Scientist: The target is the ribonuclease P protein component from Actinomycetota.

Target sequence: MVFSHGKRCRVGGITVLWAPGHPDEVRVGLVASRRVGKAVVRNRVKRRLRAALMEIDPASGRDYVIVAGRQVAEAPFLTVVGWLRATLGQR

Starting binder: MKLKDLFKIFFEFLKIKKGIYPFEKKGLSIYELNTENEEDQEIPEELVYELLKFSKNENEDFVEFKIGGKIYKFKDPEELLEFIKKKLKKR

Co-folded model of the target and the binder:
């Protein structure tokens, strides 16, 4: 499910916000809220997102904030990569 | 206050919490909060809430943080950043 409004997009288990950043740079902030679970689960979510980010080429010159849902902890890895590609790969 | 200001403050917050991973992919920086030291998770959650709000309506001119049951209002990005730094120091 994709939902987009302004500089915001939601796909699967993630919501992505972005703003213009420095040319030739991409900064990504990863957030797993307390609703995702305990610290162990939140760390697993962030680790999986970090690994999945290595598989994509985000649009350069942007700052991103990724708000992760609990689905990230259990979805197939390639599904998580797909969510990132569909959100950070646009524009 | 603008959405870009909130992004700037959010990444400054993550830098303070030493959330930068060594990055293997040139041009991409990943920031995240270490969940083992998350006594101040209210701050990142309030920042994300405000980011989501401002992403929908850029006519907002103040930020409202609820920390420890108290409500704080900010119109100046520098005042918000100083507030955050002060809260982190007391921790």
């Amino acid at each position: 499910m994709v939902f987009s409004h302004g500089k915001r997009c939601r796909v699967g288990g993630i919501t992505v916000l972005w703003a213009p950043g420095h040319p030739d740079e991409v900064r990504v902030g990863l957030v797993a809220s307390r609703r995702v679970g305990k610290a162990v689960v939140r760390n697993r979510v962030k680790r999986r997102l970090r690994a999945a980010l290595m598989e994509i080429d985000p649009a350069s010159g942007r700052d991103y904030v990724i708000v992760a849902g609990r689905q990230v902890a259990e979805a197939p890895f390639l599904t998580v990569v797909g969510w990132l590609r569909a959100t950070l790969g646009q524009r | 206050m603008k959405l870009k200001d909130l992004f700037k403050i959010f990444f400054e917050f993550l830098k303070i919490k030493k959330g930068i991973y060594p990055f293997e992919k040139k041009g991409l920086s990943i920031y995240e909060l270490n969940t083992e030291n998350e006594e101040d998770q209210e701050i990142p959650e309030e920042l994300v809430y405000e980011l989501l709000k401002f992403s929908k309506n850029e006519n907002e001119d103040f930020v409202e943080f609820k920390i420890g049951g108290k409500i704080y209002k900010f119109k100046d990005p520098e005042e918000l950043l100083e507030f955050i730094k002060k809260k982190l120091k007391k921790r």

All structures and binding effects here are computed estimates, untested by experiment.

Up, down or flat: binding after F7E in the binder?

Colleague: Predicted to go sharply down. F7, in the first helix, lies against target L17, W18, A19, D63, Y64 and V65, and the mutant has no reliable docked structure. This largely hydrophobic patch probably cannot accommodate a charge.

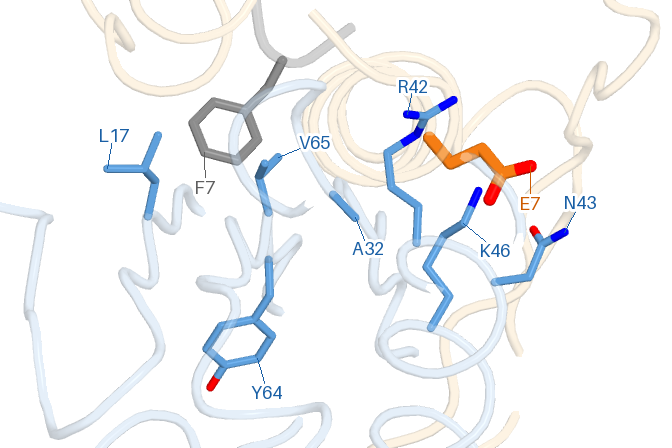
F7E overlaid on the earlier pose near target L17, Y64 and V65, with the old side chain gray, the new one orange and target residues blue. Only one of the repeated predictions is pictured each time, with dashes for its possible hydrogen bonds; the text goes by what most predictions agree on, which may be fewer bonds.

Scientist: Does F11V/G27E bind less or more avidly than the current lead, our starting design?

Colleague: Much less avidly, by prediction. F11 in the first helix covers target R27, V28, G29 and D63, while loop residue G27 makes a backbone hydrogen bond with target V26. No convincing complex emerges. Lost bulk or a stiffer loop could be responsible.

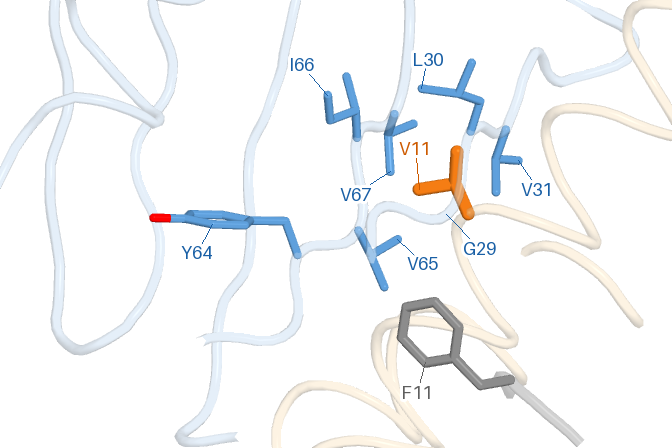
F11V overlaid on the earlier pose near target G29, V31 and V65.

Scientist: Can I order E32D without worrying about losing binding?

Colleague: No, binding likely drops. E32, on the binder's first strand, rests against target K46. The shorter aspartate instead forms a salt bridge with target R50, which loses its packing with binder Y21. The new charge pair apparently doesn't repay those losses.

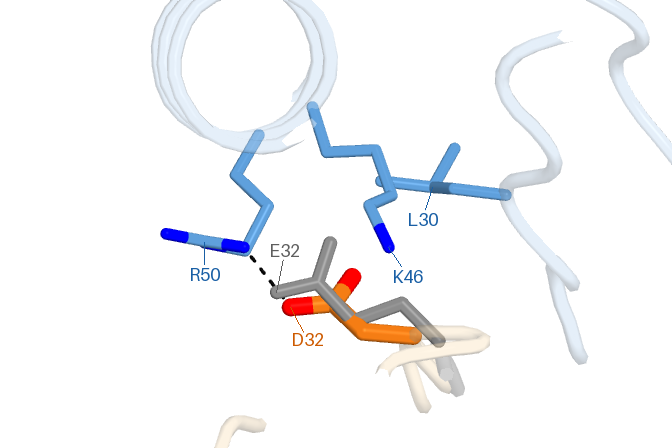
E32D with target L30, K46 and R50.

Scientist: What is the impact of K25R on binding strength?

Colleague: Essentially none is predicted. Arginine keeps this loop lysine's packing on target M54, hydrogen bond to the I56 backbone and salt bridge with D57, and adds a bond to the M54 backbone. Either long, positive side chain seems suitable.

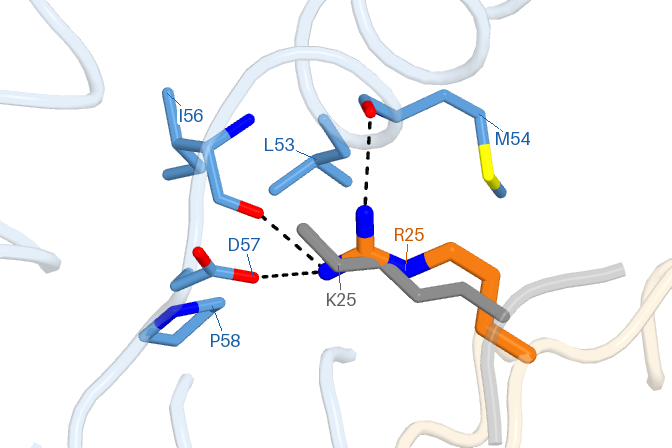
K25R with target M54, I56 and D57.

Scientist: Up, down or flat for E32A/E38Q?

Colleague: Flat, in the predictions. A32 still touches target K46 and also meets L30. In the second helix, Q38 gives up the salt bridge with target R42 and only grazes R34. Neither acidic group looks essential.

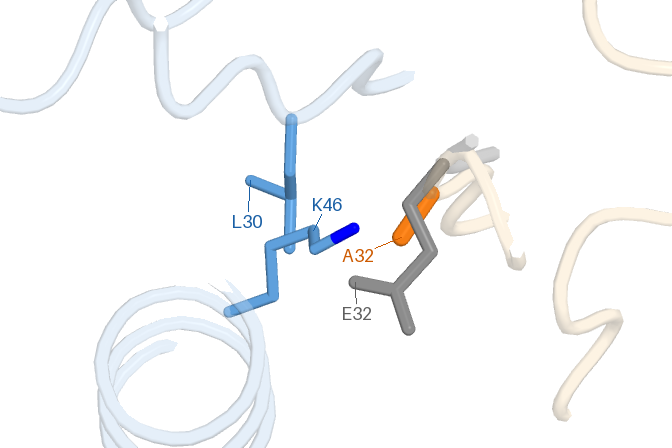
E32A with target L30 and K46.

Scientist: Does F11P bind less or more avidly than the current lead?

Colleague: Far less avidly, the predictions say, with no dependable binding mode. Proline removes the ring covering target R27 through G29 and lacks the backbone NH a helix needs, so both packing and fold may suffer.

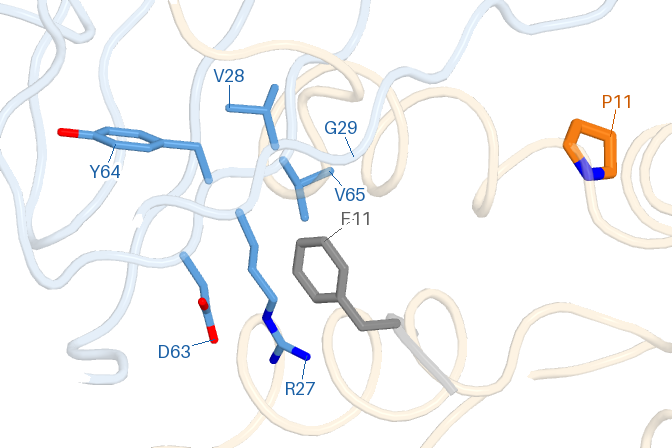
F11P overlaid on the earlier pose near target R27, V28, G29 and D63.

Scientist: Can I order L28I and keep binding?

Colleague: Yes, binding is expected to hold steady. L28, on the first strand, contacts target V26 and V28. Isoleucine keeps V26 and trades V28 for P58, suggesting some freedom in hydrophobic shape.

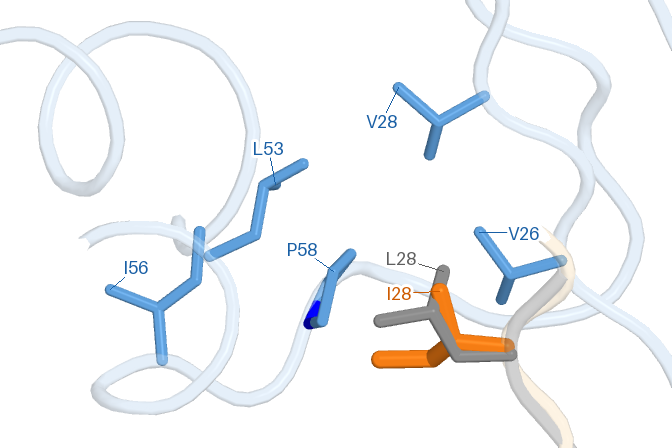
L28I with target V26, V28 and P58.

Scientist: How does E45I affect binding strength?

Colleague: Predicted strength is about unchanged. E45, in the second helix, hydrogen bonds to the backbone of target R34, whereas isoleucine just brushes that residue. The bond appears dispensable.

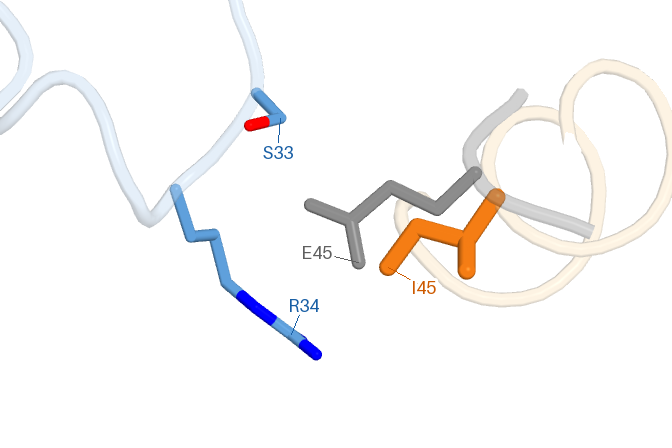
E45I with target S33 and R34.

Scientist: Binding after K56N: up, down or flat?

Colleague: Computed to be flat. K56, in the second helix, lies against target H5 and R8, close to the arginine's like charge. Asparagine hardly reaches R8, so relief from repulsion may be offset by lost packing.

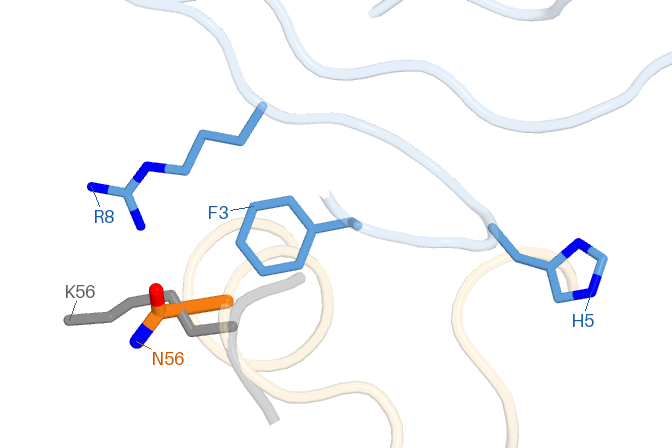
K56N with target H5 and R8.

Scientist: Is G27M/I30Q a less or more avid binder than the current lead?

Colleague: It is predicted to be much less avid, and has no trustworthy pose. G27 bonds to the backbone of target V26, and I30, on the first strand, nestles against target L30, R50 and L53. A polar glutamine may suit that site poorly, but replacing the glycine could also be responsible.

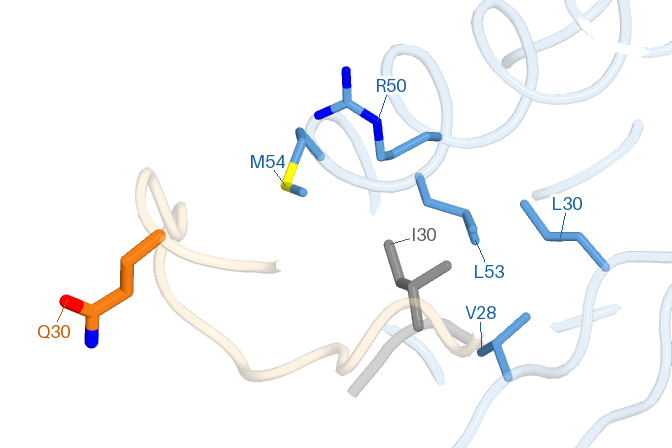
I30Q overlaid on the earlier pose near target L30, R50 and L53.

Scientist: Could I order L51H/K56N without losing binding?

Colleague: No, a large loss is expected, with no credible complex. Since K56N alone is neutral, suspicion falls on L51H. This second-helix leucine only skims target L17 and V65, so histidine may disturb the hydrophobic surroundings or the binder's own packing.

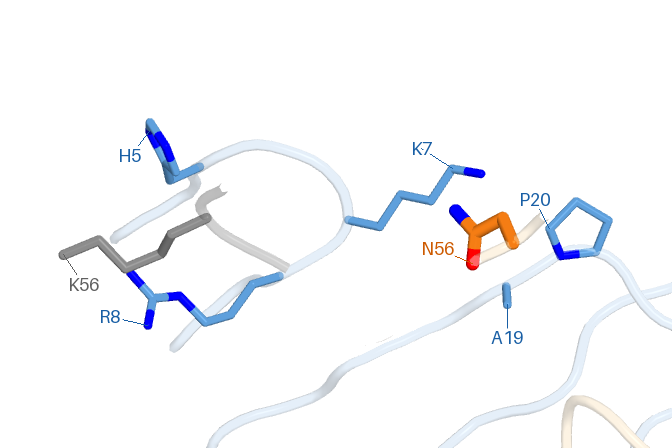
K56N, from the L51H/K56N mutant, overlaid on the earlier pose near target H5 and R8.

Scientist: What does L33I/E45D do to binding strength?

Colleague: It decreases greatly in the predictions. Loop position 33 keeps its backbone hydrogen bond to target K46, but D45 loses the bond to target R34. Binder Q41 and V48 also lose contact with target R34 and V31, respectively. E45I tolerates losing the same bond, so the contacts don't fully explain the drop.

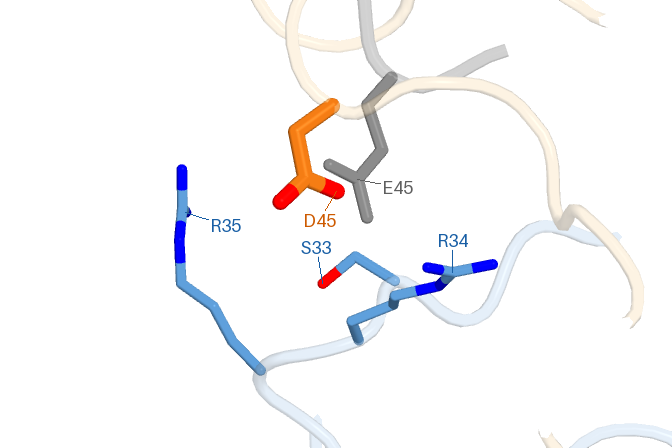
E45D with target S33, R34 and R35.

Scientist: Up, down or flat with F10S?

Colleague: Steeply down, as modeled. F10 in the first helix covers target V31 and V65, while serine makes no lasting contact. Binder contacts with target R34 and R8 also loosen. Those valines appear to need a substantial nonpolar partner.

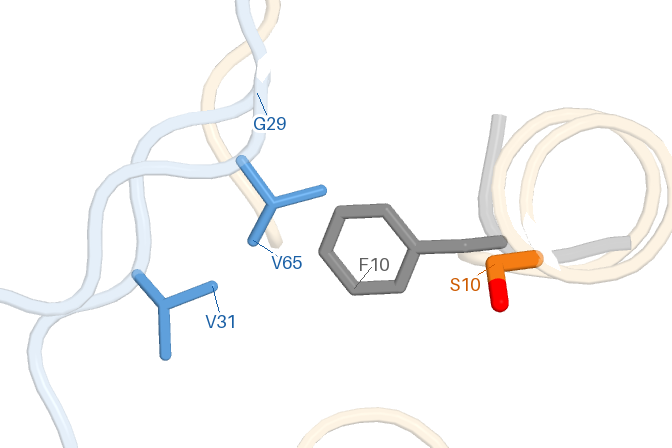
F10S with target G29, V31 and V65.

Scientist: Does V48N bind less or more avidly than the current lead?

Colleague: Far less avidly, by prediction, and its placement is uncertain. V48 in the second helix meets target V31 and V67. Burying an amide against valines, which offer no side-chain hydrogen bonds, is probably costly.

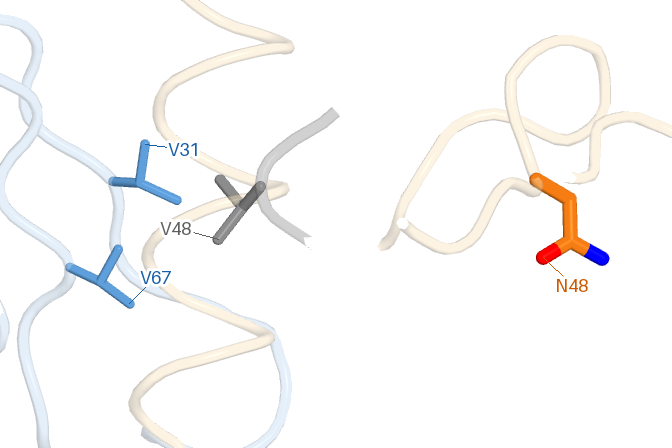
V48N overlaid on the earlier pose near target V31 and V67.

Scientist: Can I order L28E without worrying about binding?

Colleague: No, predicted binding drops. Glutamate still touches target V26 but loses V28 and sits near the negative D57. With isoleucine tolerated here, repulsion and poorer hydrophobic packing are plausible causes.

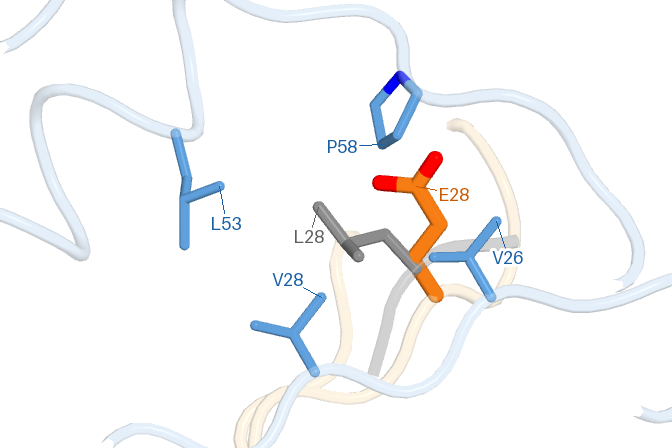
L28E with target V26, V28 and L53.

Scientist: What is the impact of F7M?

Colleague: Predicted binding strength increases. Methionine retains target W18, A19, D63, Y64 and V65 but loses L17. Elsewhere, binder S55 meets target R8 and the K56 backbone bonds to target H5, while E45 loses its bond to target R34. Unlike glutamate, methionine stays nonpolar, and its flexibility may let the helices settle better. This becomes the current lead.

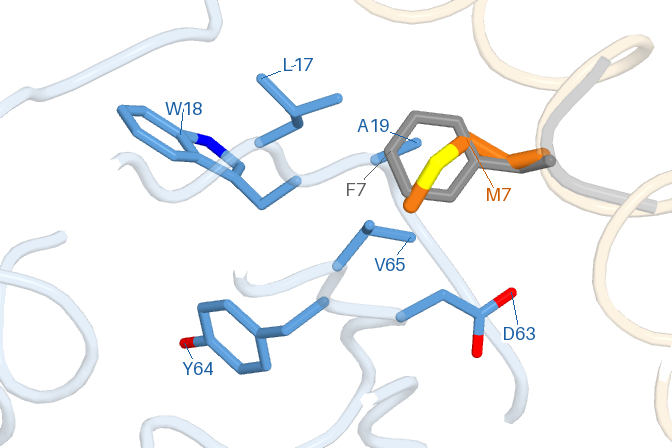
F7M with target W18, A19, D63, Y64 and V65.

Scientist: Adding F11S/L14F to that lead: up, down or flat?

Colleague: Predicted to be far down. S11 gives up phenylalanine's broad coverage and scarcely touches target R27. F14, also in the first helix, now presses on target G29, but the binder shifts, losing contacts with target K7, V28 and Y64. The added ring evidently doesn't replace the removed one, and may itself displace the helix.

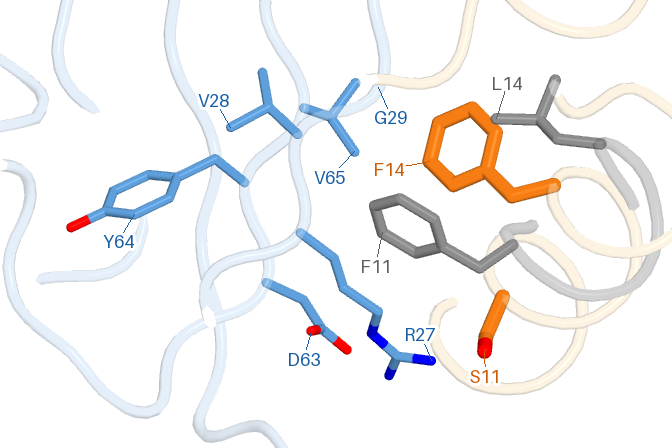
F11S/L14F with target R27, V28, G29 and V65.

Scientist: Does P44Q/K56E bind less or more avidly than the current lead?

Colleague: More avidly, in the predictions, so both mutations are kept. In the second helix, P44 has no persistent target contact, whereas Q44 reaches target V31. E56 turns repulsion with target R8 into a salt bridge, though the backbone bond to H5 goes. Binder M7 regains target L17, and E45 its bond to target R34. Charge pairing and proline removal could both help, but neither is tested alone.

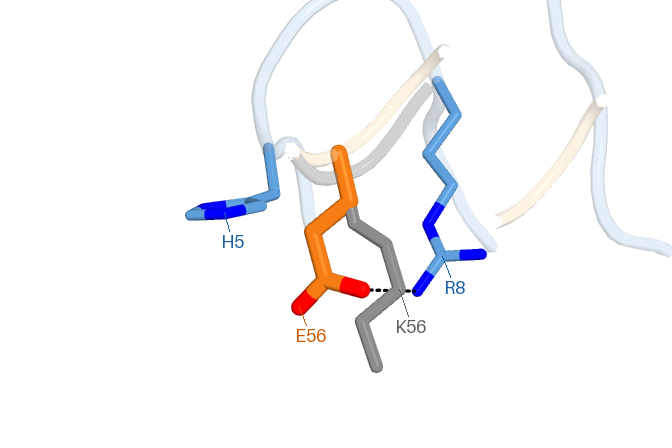
K56E with target H5 and R8.

Scientist: Which design is best overall?

Colleague: F7M/P44Q/K56E, with a confidently modeled interface and much better predicted binding than the start.

Final sequence: MKLKDLMKIFFEFLKIKKGIYPFEKKGLSIYELNTENEEDQEIQEELVYELLKFSENENEDFVEFKIGGKIYKFKDPEELLEFIKKKLKKR

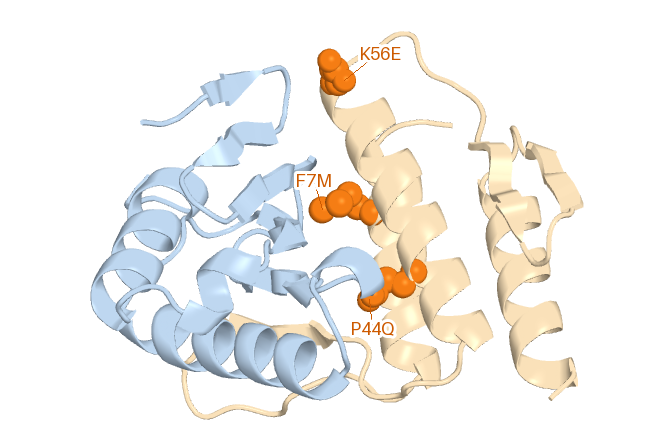
The final complex, with the target pale blue, the binder pale orange and side chains that differ from the start as orange spheres.

Scientist: What does this target want from a binder?

Colleague: The predictions favor hydrophobic coverage of the target's strands: methionine at binder position 7, phenylalanines at 10 and 11, and valine at 48, probably supported by L51. The binder's first strand pairs through its backbone with target V26, V28 and L30. It favors leucine or isoleucine at 28, and keeping G27 and I30 is prudent, although the evidence comes only from double mutants.

Around that core, the predictions favor lysine or arginine at binder position 25 for target D57, and glutamate at 56 for target R8, together with glutamine at 44. Positions 32, 38 and 45 allow some substitutions, though aspartate fares poorly at 32 and, alongside L33I, at 45. Above all, they argue against polar or charged residues on the hydrophobic patches, against shrinking F10 or F11, and against proline within the first helix.